# Substitutions in a minibinder against phosphohistidine phosphatase SixA

The target was phosphohistidine phosphatase SixA from Planctomycetota.

Target sequence: MKLILVRHAIAAQRDATQDQDDAARPLTPPGIRRFRRAALGFAQLQIAVDETWTSPLLRAVQTAELLVQAMIRPCGVRVVSELEPGGSFDALLTRLSGATNLASVALVGHEPYLGDFTTYLMTGSRFGAVRFKKGAMAGISLDSFEPPIRGQLQWLLAPKQLRRMARKRP

Starting binder: MDIFFFNELFPVKDLKIKYLLFLLYYFLQNNGGKKVKKPFKKSSKKFIKKFDLKTVKKGLKEQVKQGKITEEQMKKMIKIFKKLKK

The two are predicted to dock like this:
Amino acid sequence: MKLILVRHAIAAQRDATQDQDDAARPLTPPGIRRFRRAALGFAQLQIAVDETWTSPLLRAVQTAELLVQAMIRPCGVRVVSELEPGGSFDALLTRLSGATNLASVALVGHEPYLGDFTTYLMTGSRFGAVRFKKGAMAGISLDSFEPPIRGQLQWLLAPKQLRRMARKRP
Amino acid sequence: MDIFFFNELFPVKDLKIKYLLFLLYYFLQNNGGKKVKKPFKKSSKKFIKKFDLKTVKKGLKEQVKQGKITEEQMKKMIKIFKKLKK
């Protein structure tokens, strides 16, 4: 199975003077514009994505939708609670193991979760050596959903790198 | 039927109301299955509690009118909201 890990785009900051619900913090207008371009850059890789799974937090849901809208062949979006901050890695792997009909799944989530999950898939350690910028993406090849997990990091692209890929096409 | 686009499934202009209805719909879909864990963390539940029943009913009735959900789904989502409001 191929996993495409995506950190949500730039969201509205928590304002200490405003009692904002963290789950409902939306993407900013600049964050939306930049991520649309980053998603078009991702589409240039011509990687088929069979489903997009997202954290239920608004900023992740909005990011997942922007990602799919930029795809040459848009897939469906599924909400997966294991992608919330503090979600269980083993619970996420169990859910992925139940989706064996899918060759590729995009996972839209948060930091430090995605960096720690990447490290966990590669090494079995939860001490994250990998960190995602907002709107960054990574490709991981996964052959097993139970230990020993032998995840291979195929690529990791910053949002600026993804946006540059979109500019090179007419 | 767990695959959907946020904007297409709930074409509501107010983003907070759209997100509220989305969460209730998601909760309905996942709690109709016996083994589905609650999708809501404390922060999502706190968000839902900020709305009153009148606002929820109005939004859901509009979605029934537009054919996005059934009357039966609306009744279940109202029950979910009342449970989460507590």

Every structure described here, and every gain, loss or lack of change in binding, was computed rather than measured.

## Phenylalanine in place of Ile3

This substitution was predicted to improve binding. In the binder's first strand, Ile3 had rested against target Val77, whereas phenylalanine only grazed target Gly76, Val77 and Arg78. Such light contacts did not explain the gain. The variant became the current lead.

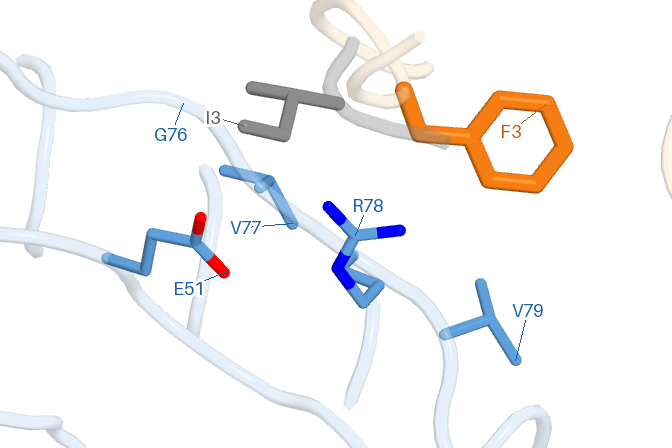
Phenylalanine (orange) in place of binder Ile3 (gray), with target Glu51 and Gly76 through Val79 in blue. These views use one predicted model apiece and draw its polar contacts as dashes; the description keeps to bonds found in a majority of the models.

## Histidine in place of Tyr19, isoleucine in place of Tyr26, methionine in place of Lys41

Predicted binding was greatly reduced, and the variant was dropped. In the binder's first helix, Tyr19 had hydrogen-bonded to the backbone of target Ala23, Pro56 and Leu58, and Tyr26 had touched target Val79. Binder Lys41 had contacted target Glu84. The variant could not be placed reliably. Histidine may have been too short for tyrosine's hydrogen bonds, but its effect was not isolated.

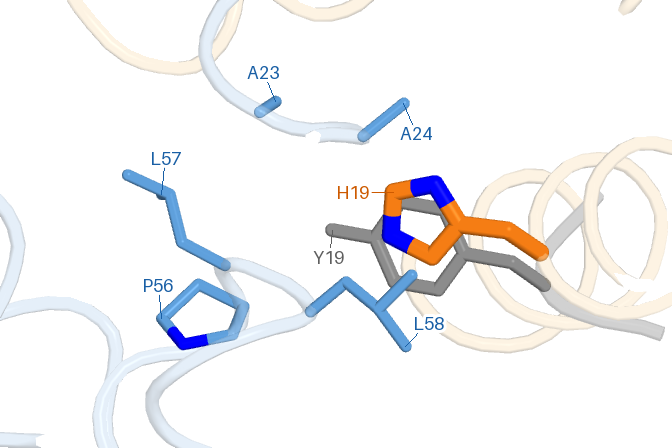
Histidine in place of binder Tyr19, with target Ala23, Pro56 and Leu58.

## Tyrosine in place of Phe22, glutamate in place of Phe47

By the model, this variant was less likely to bind, so the current lead stayed. Binder Phe22 had lain against target Val61 and Val79, and binder Phe47 against target Ala24. No dependable complex emerged, though a hydroxyl or a charge could plausibly have suited these nonpolar contacts poorly.

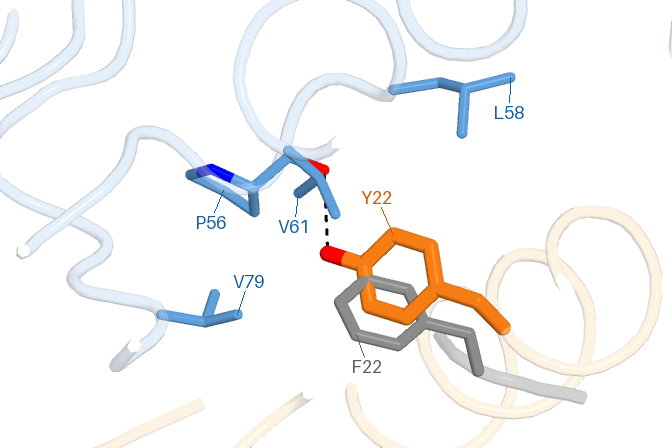
Tyrosine in place of binder Phe22, with target Val61 and Val79.

## Histidine in place of Phe6

Histidine here was expected to reduce affinity sharply and was not kept. Phe6, in a binder loop, had covered target Leu58 and Val61 while its backbone hydrogen-bonded to target Glu65. The variant's binding position was uncertain, leaving the cause of the loss unresolved.

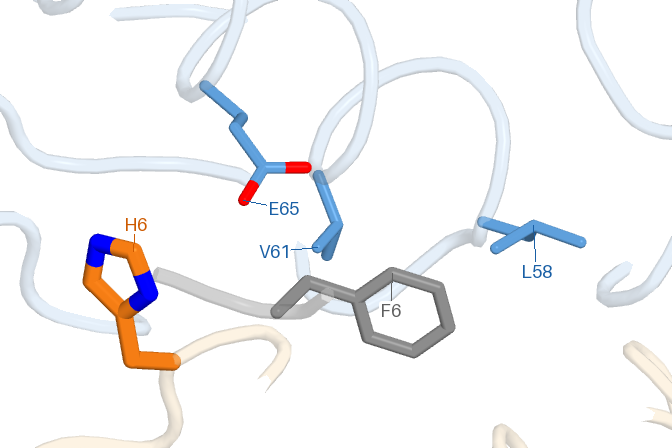
Histidine in place of binder Phe6, overlaid on the earlier pose beside target Leu58, Val61 and Glu65.

## Valine in place of Leu23, arginine in place of Tyr26, aspartate in place of Phe40

Together these were predicted to impair binding severely and were discarded. Binder Leu23 had brushed target Pro56, binder Phe40 had pressed against the same proline, and binder Tyr26 had met target Val79. Trading two rings for charges probably disfavored this nonpolar surface, although there was no reliable structure to check.

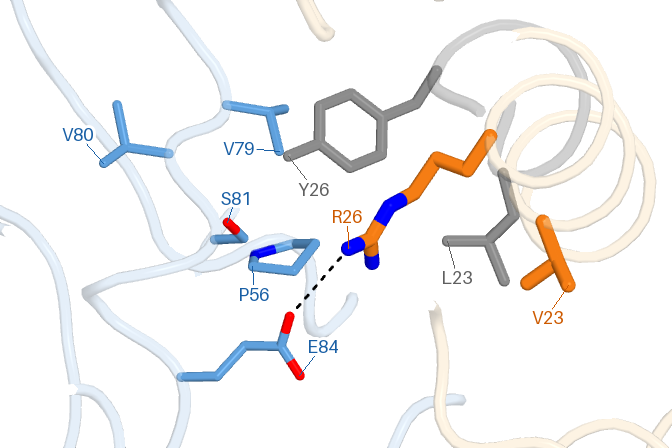
Arginine in place of binder Tyr26 and valine in place of Leu23, with target Pro56 and Val79.

## Threonine in place of Phe47

This single substitution left the design far less likely to bind, by the model, and was rejected. Phe47, in the binder's second helix, had covered target Ala24. The new arrangement was uncertain, but small, polar threonine presumably could not replace the ring's broad surface.

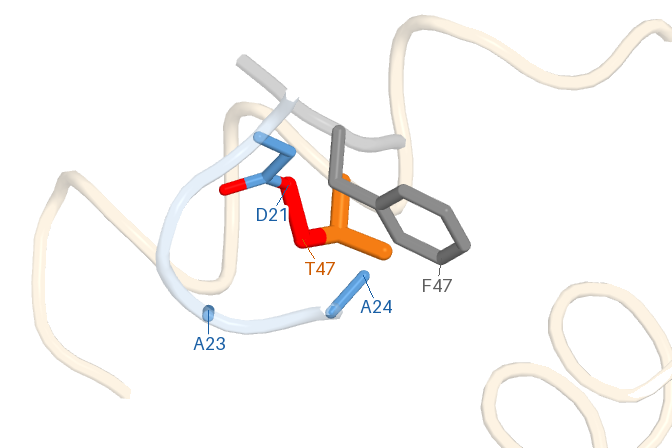
Threonine in place of binder Phe47, with target Asp21, Ala23 and Ala24.

## Leucine in place of Phe5, phenylalanine in place of Leu15

Predicted binding was reduced, and neither substitution was retained. Binder Phe5 had contacted target Glu65, Val68 and Val77, and binder Leu15 had met target Pro26 and Leu58. Both positions stayed hydrophobic, suggesting a problem of shape, but the modelled complex was too uncertain to locate it.

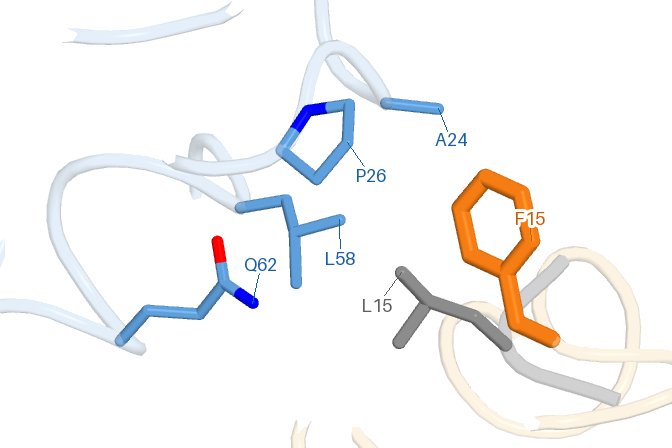
Phenylalanine in place of binder Leu15, with target Pro26, Leu58 and Gln62.

## Tryptophan in place of Phe5, serine in place of Lys37, asparagine in place of Lys46

This combination was expected to enhance affinity greatly and became the current lead. Tryptophan kept the old ring's contact with target Val68 and reached target Pro74 instead of Glu65 and Val77. Neither lysine had engaged the target steadily, whereas binder Ser37 hydrogen-bonded to target Glu84, and binder Asn46 to the backbone of target Gln20.

Elsewhere, binder Tyr26 gained target Pro56 and binder Phe40 gained target Ala23 and Leu57, while binder Leu15 lost target Pro26. Short hydrogen-bond donors may have suited these target loops better than flexible lysines, but no single substitution could be credited.

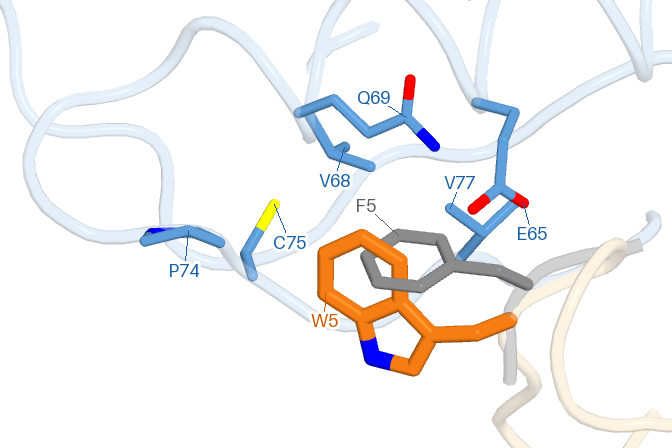
Tryptophan in place of binder Phe5, with target Glu65, Val68, Pro74 and Val77.

## Arginine in place of Phe4, isoleucine in place of Phe40, valine in place of Phe47

The variant was much less likely to bind, by the model, and was set aside. The binder shifted, and its Arg4 only skimmed target Glu65, Gln69 and Pro74, where phenylalanine had met target Val77. Binder Ile40 held none of the ring's contacts with target Ala23, Pro56, Leu57 and Glu84, and binder Val47 scarcely reached target Ala24. The smaller helix residues apparently could not fill the same space.

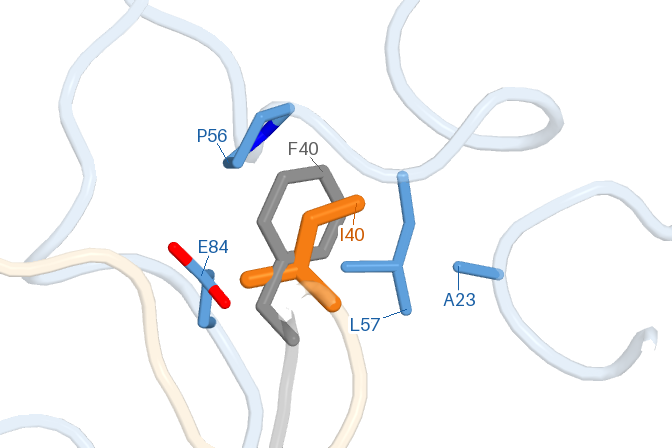
Isoleucine in place of binder Phe40, with target Ala23, Pro56, Leu57 and Glu84.

## Isoleucine in place of Phe6, threonine in place of Leu15, histidine in place of Phe40

Predicted binding fell steeply, so the current lead stood. Binder Ile6 touched target Val61 and Val79 but lost target Leu58 and the backbone bond to Glu65. Binder Thr15 still met target Leu58. Binder His40 kept target Pro56 and Leu57 but lost Ala23 and Glu84. New contacts, including a salt bridge from binder Lys18 to target Glu65, seemingly could not compensate.

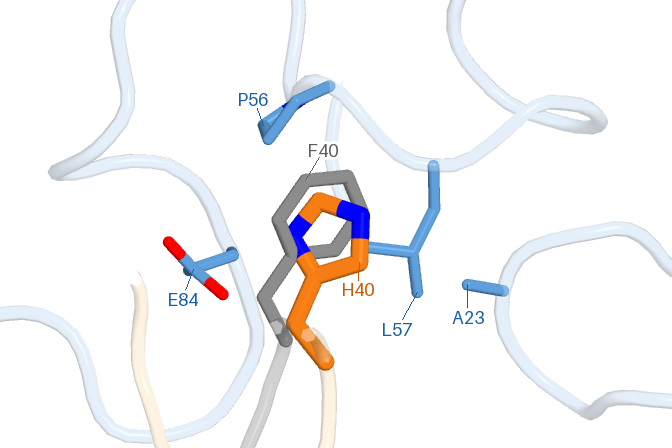
Histidine in place of binder Phe40, with target Ala23, Pro56, Leu57 and Glu84.

## Glutamine in place of Tyr26, tyrosine in place of Ser43

The pair was predicted to impair binding heavily and was dropped. Glutamine retained target Val79 but lost Pro56. Binder Ser43 had hydrogen-bonded to the backbone of target Asp22 and Ala23, whereas tyrosine merely leaned on that alanine. Its bulk may have displaced neighbors, since binder Phe40 lost target Ala23 and binder Asn46 lost its bond to target Gln20.

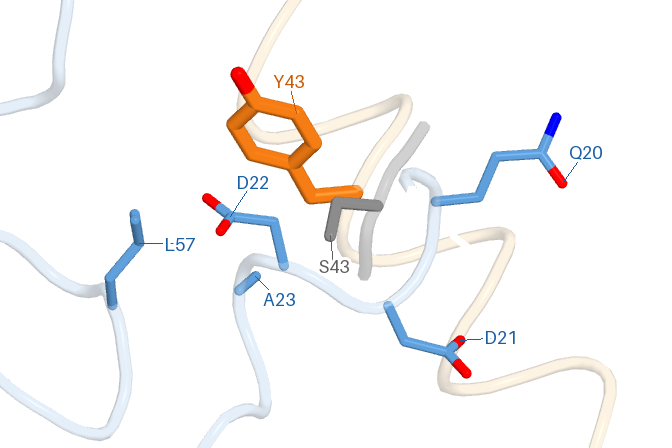
Tyrosine in place of binder Ser43, with target Gln20, Asp22 and Ala23.

## Leucine in place of Tyr19

Leucine was expected to reduce affinity greatly and was not adopted. No trustworthy complex was obtained. Leucine offered hydrophobic surface but no hydroxyl, suggesting that tyrosine's reach and its bonds to the backbone of target Ala23, Pro56 and Leu58 mattered.

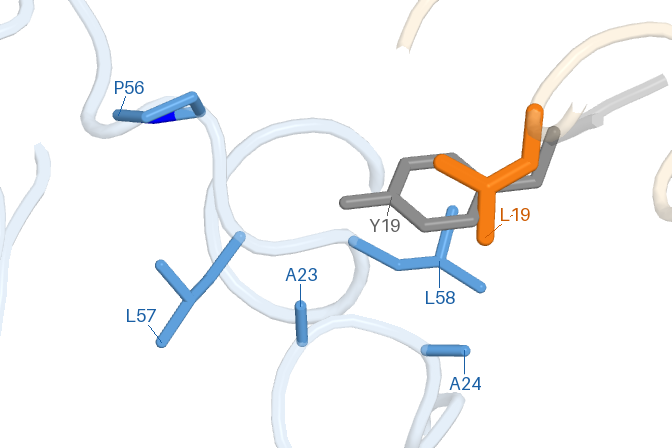
Leucine in place of binder Tyr19, with target Ala23, Pro56 and Leu58.

## Aspartate in place of both Asn7 and Tyr19

By the model, binding became far less likely, and the variant was discarded. Its placement was unresolved. Binder Asn7 had touched target Glu65, which could repel an aspartate, while binder Asp19 probably could reproduce neither tyrosine's packing nor its hydrogen bonds.

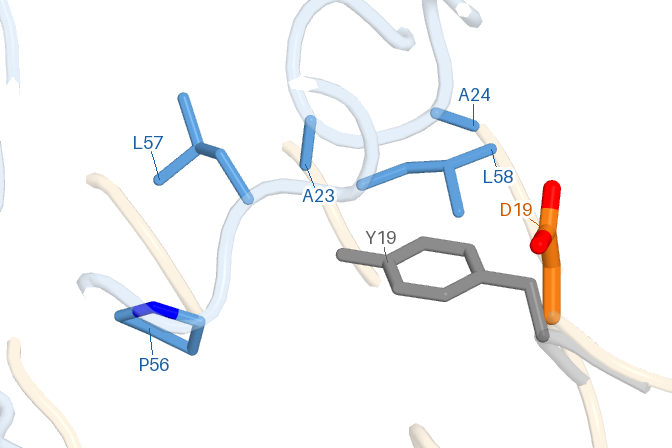
Aspartate in place of binder Tyr19, overlaid on the earlier pose beside target Ala23, Pro56 and Leu58.

## Arginine in place of Phe4

With this substitution alone, predicted binding was essentially unchanged, and phenylalanine stayed. Packing against target Val77 gave way to glancing contacts with target Val68, Pro74, Cys75 and Val77. This tolerance suggested that the earlier loss involving binder Arg4 came mainly from the accompanying substitutions at positions 40 and 47.

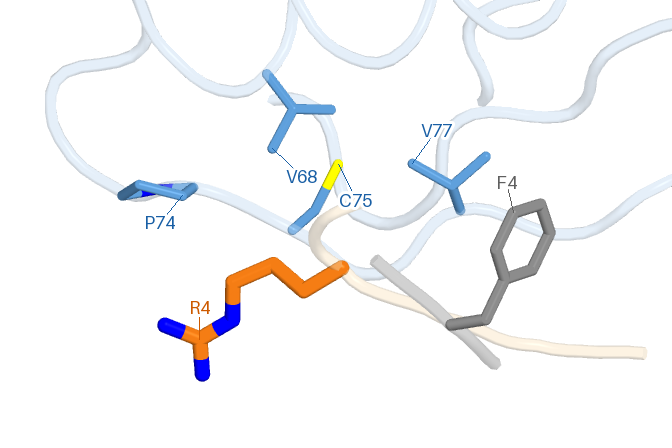
Arginine in place of binder Phe4, with the old binder overlaid on the new pose beside target Val68, Pro74, Cys75 and Val77.

## Asparagine in place of Phe6, glutamine in place of Lys68

These substitutions were predicted to improve binding, and both entered the current lead. Asparagine gave up the old contacts with target Leu58, Val61 and Glu65 and only brushed target Cys75 and Gly76. Binder position 68 made no stable contact before or after.

The gains lay nearby: binder Phe3 formed a backbone-to-backbone hydrogen bond with target Val79, binder Asp2 met target Arg78, and binder Phe4 reached target Glu51. Asparagine, unlike histidine, may have let the loop rearrange to favor strand pairing, though it was not tested alone.

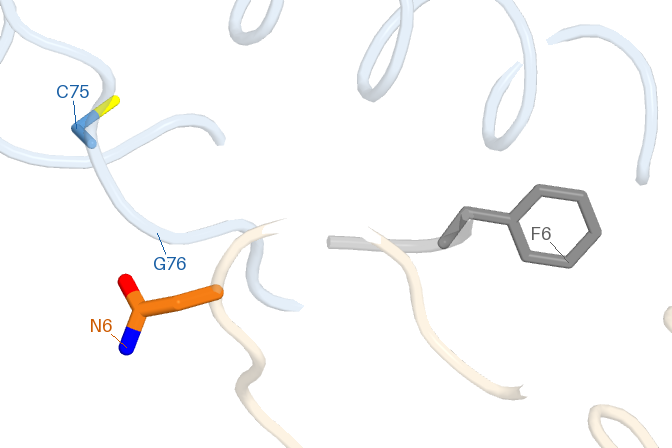
Asparagine in place of binder Phe6, with the old binder overlaid on the new pose beside target Cys75 and Gly76.

## Asparagine in place of Asp2, valine in place of Leu9

The pair was expected to reduce affinity and was not kept. Binder Asp2 had formed salt bridges with target Arg78 and Arg95, while neutral asparagine only grazed target Val77 and Arg78. Valine lost leucine's backbone hydrogen bond to target Glu65, and binder Trp5 lost its backbone pairing with target Val77. Any of these losses could have contributed.

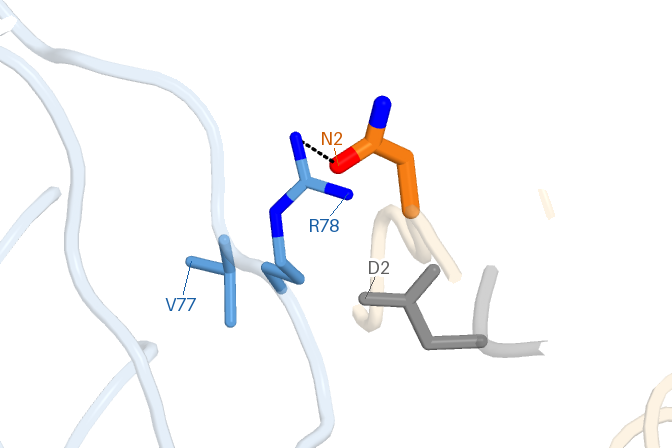
Asparagine in place of binder Asp2, with the old binder overlaid on the new pose beside target Val77 and Arg78.

## The resulting design and what the predictions favored

The best design carried Phe3, Trp5, Asn6, Ser37, Asn46 and Gln68. Its interface was modelled confidently, and predicted binding was greatly improved over the start.

Final binder: MDFFWNNELFPVKDLKIKYLLFLLYYFLQNNGGKKVSKPFKKSSKNFIKKFDLKTVKKGLKEQVKQGQITEEQMKKMIKIFKKLKK

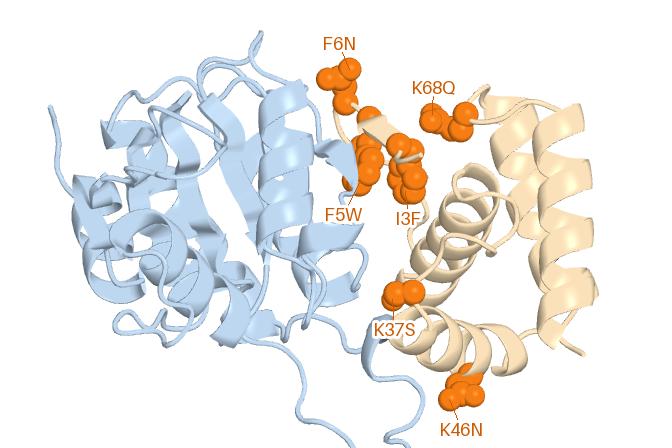
The final complex, with the target pale blue, the binder pale orange and substituted side chains as orange spheres.

The predictions favored an aromatic core on the binder's helices. Single substitutions supported Tyr19, which hydrogen-bonded to the target backbone, and Phe47, which covered target Ala24. Combined substitutions pointed less directly to binder Phe22, Tyr26 and Phe40 over target Pro56, Leu57, Val61 and Val79.

Around that core, the model favored short polar side chains at binder positions 37, 43 and 46, and an acidic residue at position 2 facing target Arg78 and Arg95. It also favored backbone pairing of binder Phe3 and Trp5 with target Val79 and Val77. Binder position 4 tolerated arginine before that pairing formed, while position 6 followed no simple polarity rule. The predictions argued against shrinking the core rings, replacing them with polar or charged groups, and probably adding bulk at binder position 43.